The target is a bacterial CoA-binding domain-containing protein. Its site is a largely helical surface on which acidic side chains lie among hydrophobic ones, and the binder is a nanobody.

Target sequence: MDPIEKVLREYKTIAIVGATNNTTRPVYRVAQYLQANGFKIIPVNPAITEFLGEKSYPDVGAIPGEVEVVDIFRNPEAVPEIVEQAIAKKAKVVWMQPGAENWDAADRARSAGLEVVVGLCTMKLHRELQAK

Starting nanobody: QVQLQESGGGLVQPGGSLRLSCAASGFTLIYYTASWVRQAPGEGREWVSAIRSGSEVPYYADSVKGRFTIARDNVKNTLYLLMDSLKSDDTAVYYCARDAFASRGLNAARIWGQGTQVTVSS

A model of the two together, with the target as the first chain:
């Protein structure tokens, strides 16, 4: 089994960095899907207090407890700081959604020992796994 | 048991052609950046070409543009490098690597093949 596919089968706790209550944004649909499919989503956005019934935190470091996957829906310029937060939090995976690709930050995260996914959609890949 | 295995290297005359293959096992090639990197005798590693995760868009080092073609076969889970118009300067051990992009990405890449020797000599 591919390591990325294994991530979606084994890890259940996902920080949604860039969560927003704007229903027209891709993050809204993707996060709804993940929550409906048994993932515990942890929203990260300092501008909101709640997202999909879950408390929002101002950054990854502020999340109490462990975070397994840091799923990033931010502009590429914001990604390096989020990667540093994920490293400090000892997350297992940094996942950069389409539109959030930062290849230097990906290299940094890999050098720190994290698994990194770049440019793939968590929802799309999870659907493909379930069709198997 | 994530593995990359190169093949197809050999001795060729200047102006000749070769096709290198890299079989990936234990992971799905299209999910990752797939790359070719070479190392000439006494030199550091030089990034040659890549295809990014989930993409069909190839990238090439300036030294090989127009002469080399990278291709990915997702059914066979195999990466290729088609080398045309070979020069003596192309003599090197050729590696495939996962997650190596451009010179600055070489140090972050942790999955490498064993290499295949390409020798361009008259």
């Amino acid at each position: 089994m591919d390591p990325i596919e294994k991530v979606l089968r084994e890890y259940k706790t996902i920080a949604i960095v860039g969560a927003t209550n704007n229903t027209t944004r891709p993050v809204y649909r993707v996060a709804q899907y993940l929550q409906a499919n048994g993932f515990k989503i942890i929203p990260v956005n300092p501008a909101i207090t709640e997202f999909l019934g879950e408390k929002s935190y101002p950054d990854v470091g502020a999340i109490p407890g462990e975070v397994e996957v840091v799923d990033i829906f931010r502009n590429p310029e914001a990604v390096p700081e989020i990667v540093e937060q994920a490293i400090a939090k000892k997350a297992k995976v940094v996942w950069m959604q389409p539109g959030a690709e930062n290849w230097d930050a990906a290299d940094r995260a890999r050098s720190a020992g994290l698994e990194v996914v770049v440019g793939l959609c968590t929802m799309k890949l999870h659907r493909e796994l379930q069709a198997k | 048991q994530v593995q990359l295995q190169e093949s197809g290297g050999g001795l060729v005359q200047p102006g000749g052609s070769l096709r290198l293959s890299c079989a990936a096992s234990g992971f799905t090639l299209i999910y990752y950046t797939a790359s070719w990197v070479r190392q000439a005798p006494g030199e550091g590693r030089e990034w040659v070409s890549a295809i990014r995760s989930g993409s069909e868009v190839p990238y090439y080092a300036d030294s090989v543009k127009g002469r080399f073609t990278i291709a990915r076969d997702n059914v066979k889970n195999t990466l290729y490098l088609l080398m045309d118009s070979l020069k003596s300067d192309d003599t090197a051990v050729y590696y495939c690597a996962r997650d190596a992009f451009a010179s600055r990405g070489l140090n972050a890449a942790r999955i490498w093949g064993q290499g295949t020797q390409v020798t361009v000599s008259s």

All structures and outcomes here are computed predictions of the interface, and none has been checked by experiment. Residues are numbered sequentially along each chain, not by an antibody scheme.

At the start, CDR1 residues Thr28, Tyr31 and Tyr32 gather around target Asp2. CDR2 meets target Trp103 and Val118, while CDR3 reaches target Asp104, Asp107 and Arg110. Each step mutates the incumbent, the best nanobody so far, and is compared with it. Mutations carry forward only where stated.

Step 1, p.Thr33Ala, ranks worse. Thr33 in CDR1 only grazes target Trp103, yet the alanine variant cannot be placed reliably on the target. So slight a contact does not readily explain the loss.

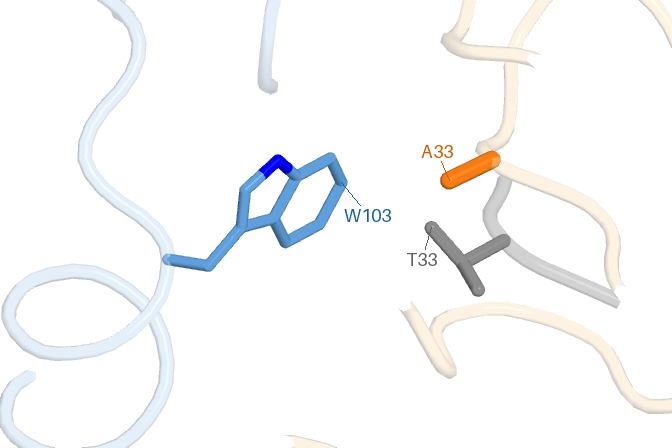
The p.Thr33Ala mutation beside target Trp103, with the old side chain gray, the new one orange and the target residue blue. In every panel, a dashed line is a polar contact in that particular model; a bond that most other predictions lack is treated as absent in the text.

In step 2, p.Tyr31Phe, predicted binding is sharply reduced. Binder Tyr31 lies against target Asp2, Ile4, Glu5, Leu120 and Leu125 and hydrogen-bonds to Glu5. Phenylalanine keeps the ring but yields no dependable pose, suggesting that the hydroxyl helps anchor CDR1.

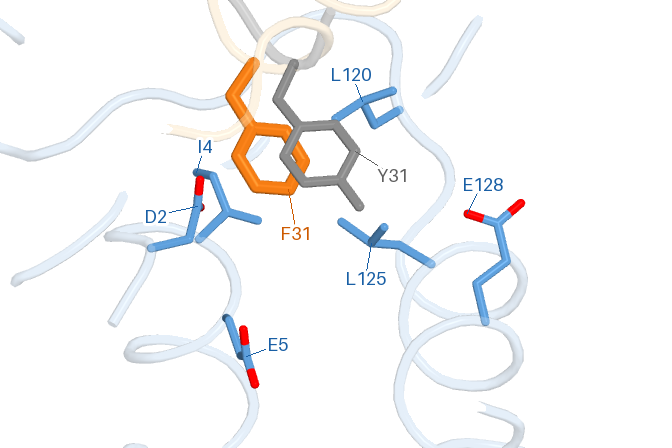
The p.Tyr31Phe mutation among target Asp2, Ile4, Glu5, Leu120 and Leu125.

Step 3, p.Arg52Ser, comes out far behind in the prediction. Arg52 in CDR2 rests on target Trp103, and the variant's placement is uncertain. Serine is probably too short to cover the indole ring.

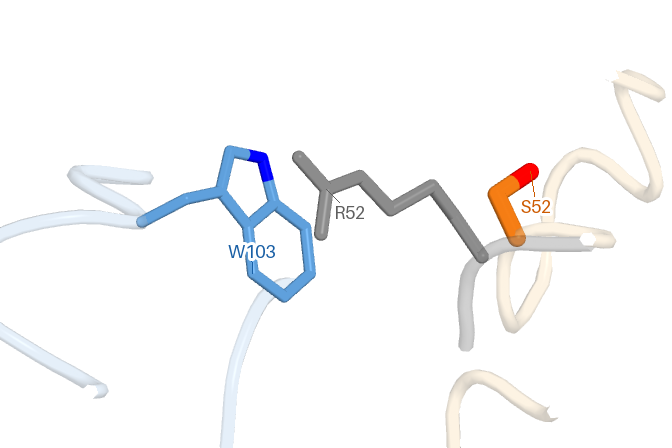
The p.Arg52Ser variant laid onto the earlier pose, with target Trp103.

With p.Gly54Phe, step 4 is far inferior by the score. Gly54 in CDR2 just brushes target Leu120, and no convincing complex emerges with phenylalanine. The ring may not fit, or the loop may need glycine's backbone freedom.

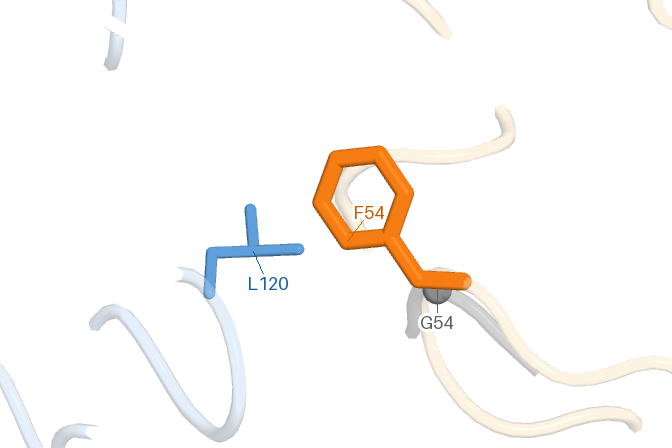
The p.Gly54Phe variant laid onto the earlier pose, with target Leu120.

Step 5, p.Arg52Gln/p.Arg104Pro/p.Ala108Thr, ranks far worse. In the incumbent, Arg52 contacts target Trp103, Arg104 forms a salt bridge with target Asp104, and Ala108 touches target Asp107. The variant has no reliable pose. Proline removes a charge and may distort CDR3, but the three effects cannot be separated.

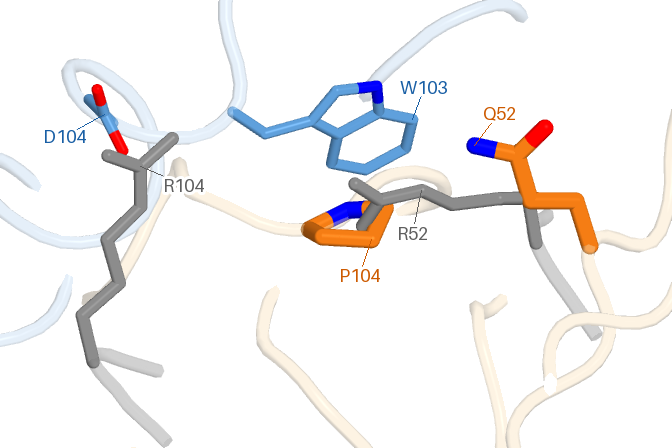
The p.Arg52Gln/p.Arg104Pro mutations laid onto the earlier pose, with target Trp103 and Asp104.

The step 6 variant, p.Asp99Leu, is predicted to bind much worse. Asp99 in CDR3 forms a salt bridge with target Arg110. Leucine cannot pair with that charge, which plausibly explains why the docking becomes uncertain.

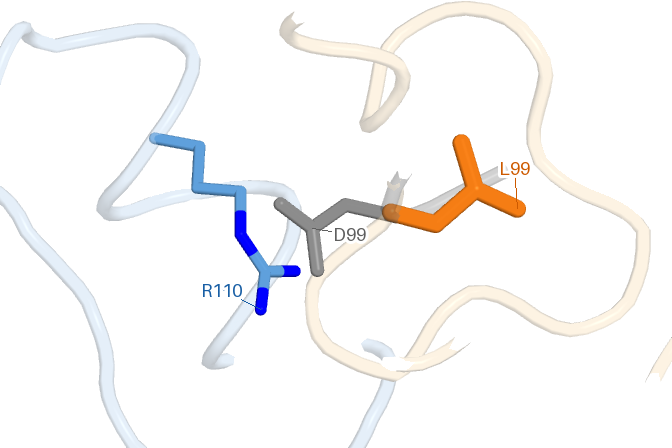
The p.Asp99Leu variant laid onto the earlier pose, with target Arg110.

Step 7, p.Ile30Arg/p.Ala102His/p.Asn107Glu, ranks better and becomes the incumbent. None of the replaced residues has a steady target contact. The new Arg30 in CDR1 makes a salt bridge with target Glu128, while His102 and Glu107 in CDR3 find no lasting partner. The added charge pair is the likeliest cause, although it is not tested alone.

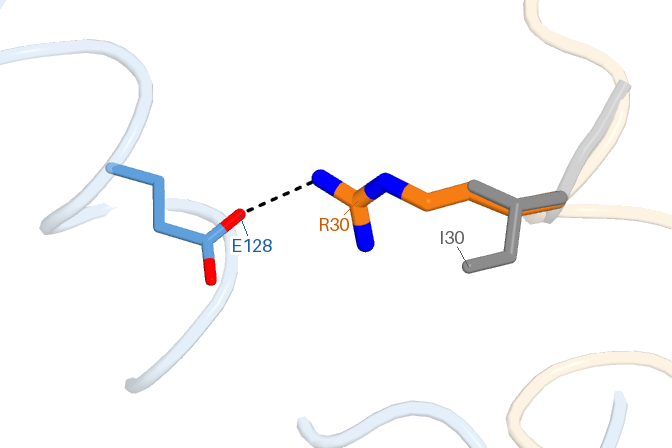
The p.Ile30Arg mutation with target Glu128.

In step 8, p.Arg52Gln, predicted binding is improved, and the mutation is kept. Glutamine lies against target Trp103 as arginine does. Binder Thr33 and Phe101 now join it there, and binder Arg104 regains its salt bridge with target Asp104. A shorter, neutral side chain may let the loops close around the indole while still covering it. The loss in step 5 therefore probably reflects the other mutations or the earlier background.

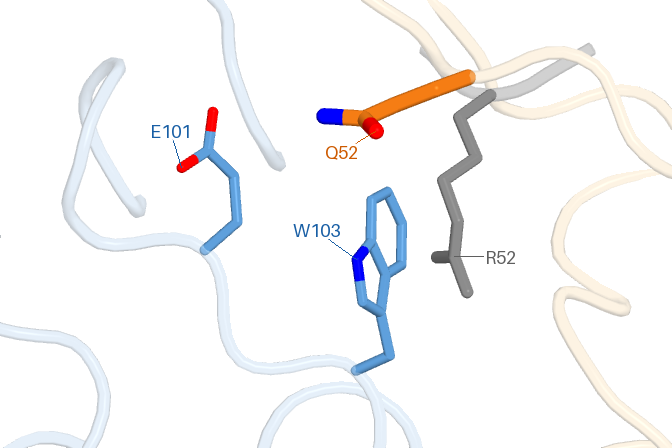
The p.Arg52Gln mutation with target Glu101 and Trp103.

Step 9, p.Thr33Ala/p.Ser53Pro, comes out ahead in the prediction and is carried forward. Binder position 53 trades a hydrogen bond to the backbone of target Val118 for packing against Trp103. Binder Ala33 keeps contact with that tryptophan, and His102 gains it. Since alanine alone ranks worse in step 1, its effect seems to depend on its surroundings, perhaps on the nonpolar proline ring.

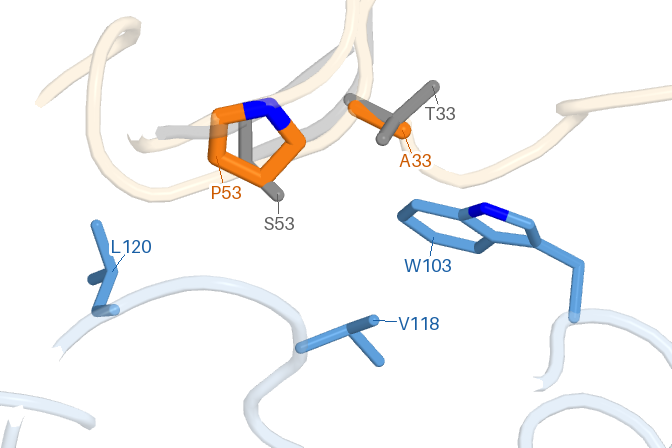
The p.Thr33Ala/p.Ser53Pro mutations with target Trp103, Val118 and Leu120.

Step 10, p.Thr28Lys/p.Tyr31Ile/p.Gly105Asn, is markedly inferior by the score. Binder Lys28 keeps the backbone hydrogen bond to target Asp2 and adds a salt bridge with Glu5, but sits near the like charge of target Lys132. Ile31 loses the tyrosine's contacts with target Glu5 and Leu125, while Asn105 gains a hydrogen bond to target Asp107. Binder Tyr32 and His102 also stop packing against target Asp2 and Trp103, respectively. The new polar contacts apparently cannot offset these costs.

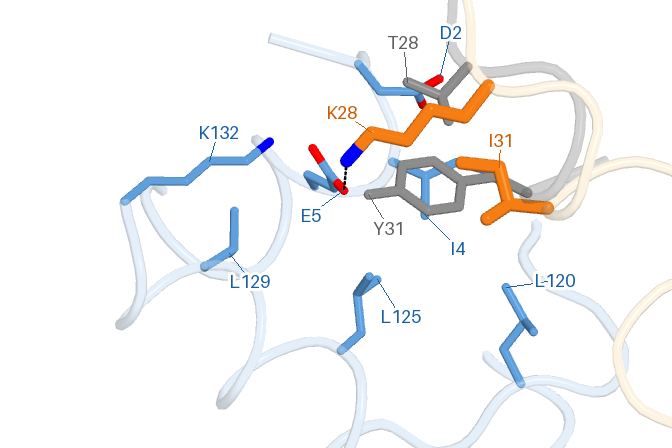
The p.Thr28Lys/p.Tyr31Ile mutations with target Asp2, Ile4, Glu5, Leu120, Leu125 and Lys132.

With p.Gln52Leu in step 11, predicted binding is reduced. In this incumbent, Gln52 both contacts target Trp103 and hydrogen-bonds to target Glu101. Leucine keeps only the packing, and binder His102 loses its contact with Trp103 and its hydrogen bond to target Asp104. The position appears to suit a polar tip as well as sufficient length.

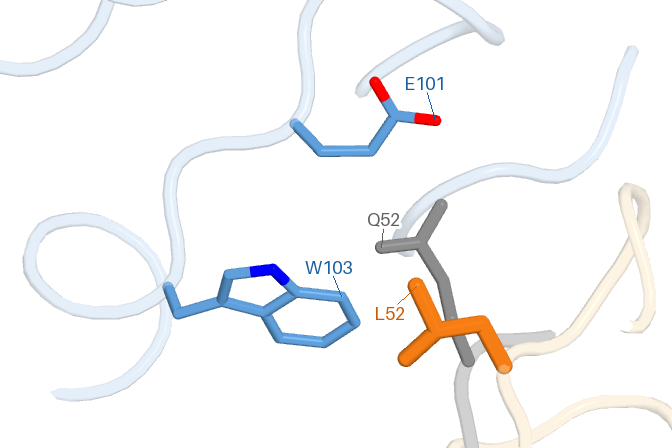
The p.Gln52Leu mutation with target Glu101 and Trp103.

Step 12, p.Phe101Asn/p.His102Arg/p.Ala108Tyr, ranks worse. Binder Asn101 and Tyr108 preserve the contacts with target Trp103 and Asp107, respectively. Arg102, however, holds none of the histidine's contacts with target Trp103 and Asp104. That is the most visible loss, and it suggests that a positive charge near an acid does not ensure pairing.

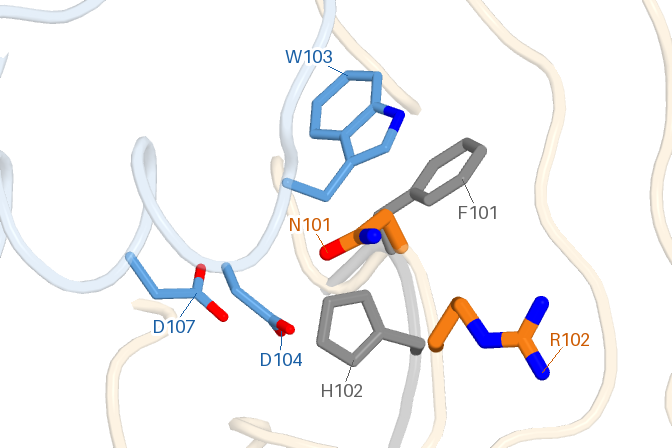
The p.Phe101Asn/p.His102Arg mutations with target Trp103, Asp104 and Asp107.

The step 13 variant, p.Tyr32Thr/p.Asp99Glu, is predicted to bind far worse. Binder Tyr32 hydrogen-bonds to target Asp2 and lies against Asp2 and Ile4, whereas threonine scarcely reaches Ile4. Binder Glu99 retains the salt bridge with target Arg110, so the missing tyrosine is the more probable cause.

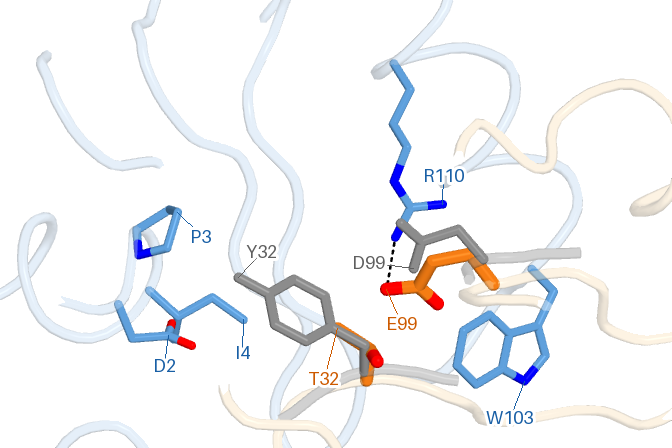
The p.Tyr32Thr/p.Asp99Glu mutations with target Asp2, Ile4 and Arg110.

Step 14, p.Phe101Ala, leaves predicted binding essentially unchanged, and the incumbent stays. Alanine still touches target Trp103, although binder His102 loses its hydrogen bond to target Asp104. Neither that bond nor the phenyl ring appears essential.

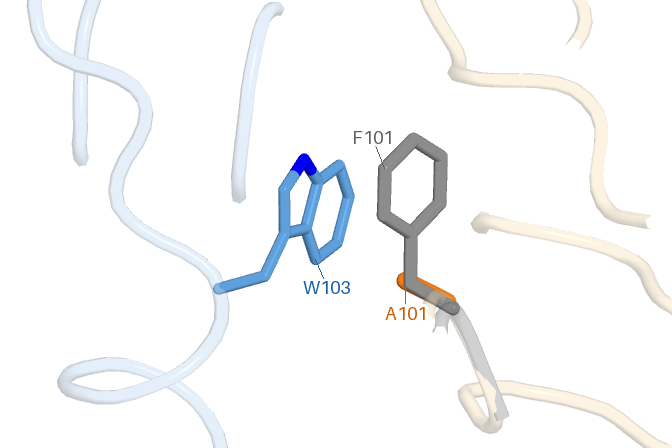
The p.Phe101Ala mutation with target Trp103.

Step 15, p.His102Leu, comes out behind in the prediction. Histidine sits against target Trp103 and Asp104 and hydrogen-bonds to the latter, while leucine makes no persistent contact. A flat, polar ring seems to suit this aromatic and acidic pair, and step 14 suggests that its packing matters more than its hydrogen bond.

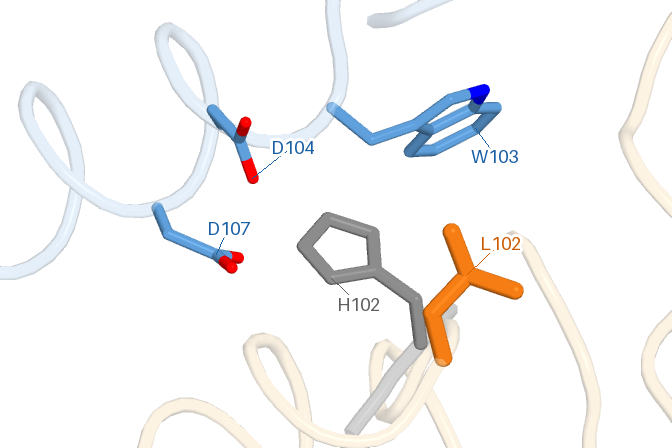
The p.His102Leu mutation with target Trp103, Asp104 and Asp107.

In step 16, p.Ala33Tyr/p.Phe101Met is inferior by the score. Both positions still contact target Trp103, but binder His102 loses its packing there and its hydrogen bond to target Asp104. The bulky tyrosine may crowd the cluster, though methionine could also contribute.

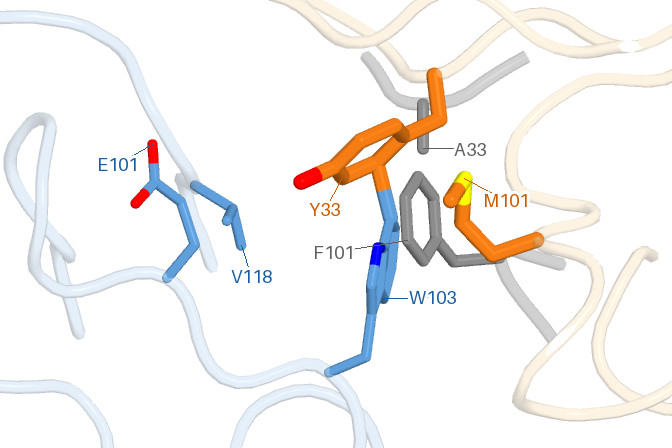
The p.Ala33Tyr/p.Phe101Met mutations with target Glu101, Trp103 and Val118.

The best design overall is the incumbent from step 9, carrying p.Ile30Arg/p.Thr33Ala/p.Arg52Gln/p.Ser53Pro/p.Ala102His/p.Asn107Glu. It ranks far better than the start, and its interface is predicted with confidence.

Final nanobody: QVQLQESGGGLVQPGGSLRLSCAASGFTLRYYAASWVRQAPGEGREWVSAIQPGSEVPYYADSVKGRFTIARDNVKNTLYLLMDSLKSDDTAVYYCARDAFHSRGLEAARIWGQGTQVTVSS

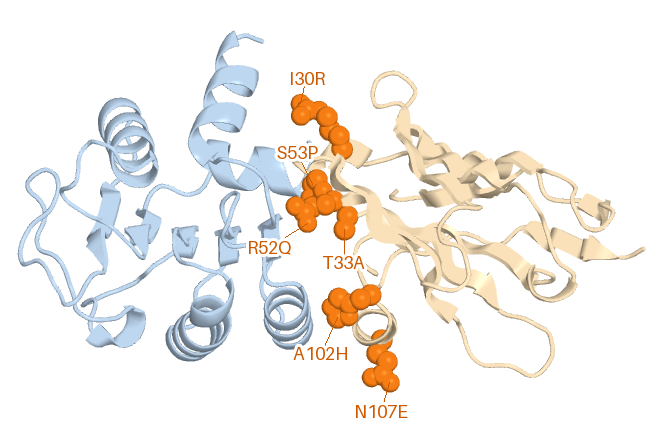
The final complex, with the target pale blue, the binder pale orange and side chains that differ from the start as orange spheres.

The predictions favor a binder that holds two patches of this target. One, around target Asp2, Ile4 and Glu5, takes tyrosines at binder positions 31 and 32, each supplying both packing and a hydrogen bond. The other is target Trp103, best surrounded by a small Ala33 together with Pro53, a neutral polar Gln52 and the ring of His102, while binder position 101 tolerates a smaller side chain. Complementary charges complete the interface, with binder Arg30, Asp99 and Arg104 facing target Glu128, Arg110 and Asp104, respectively.

The predictions disfavor replacing either tyrosine, putting leucine at binder position 52, 99 or 102, shortening position 52 to serine, and adding a bulky ring at position 54 or, less certainly, 33.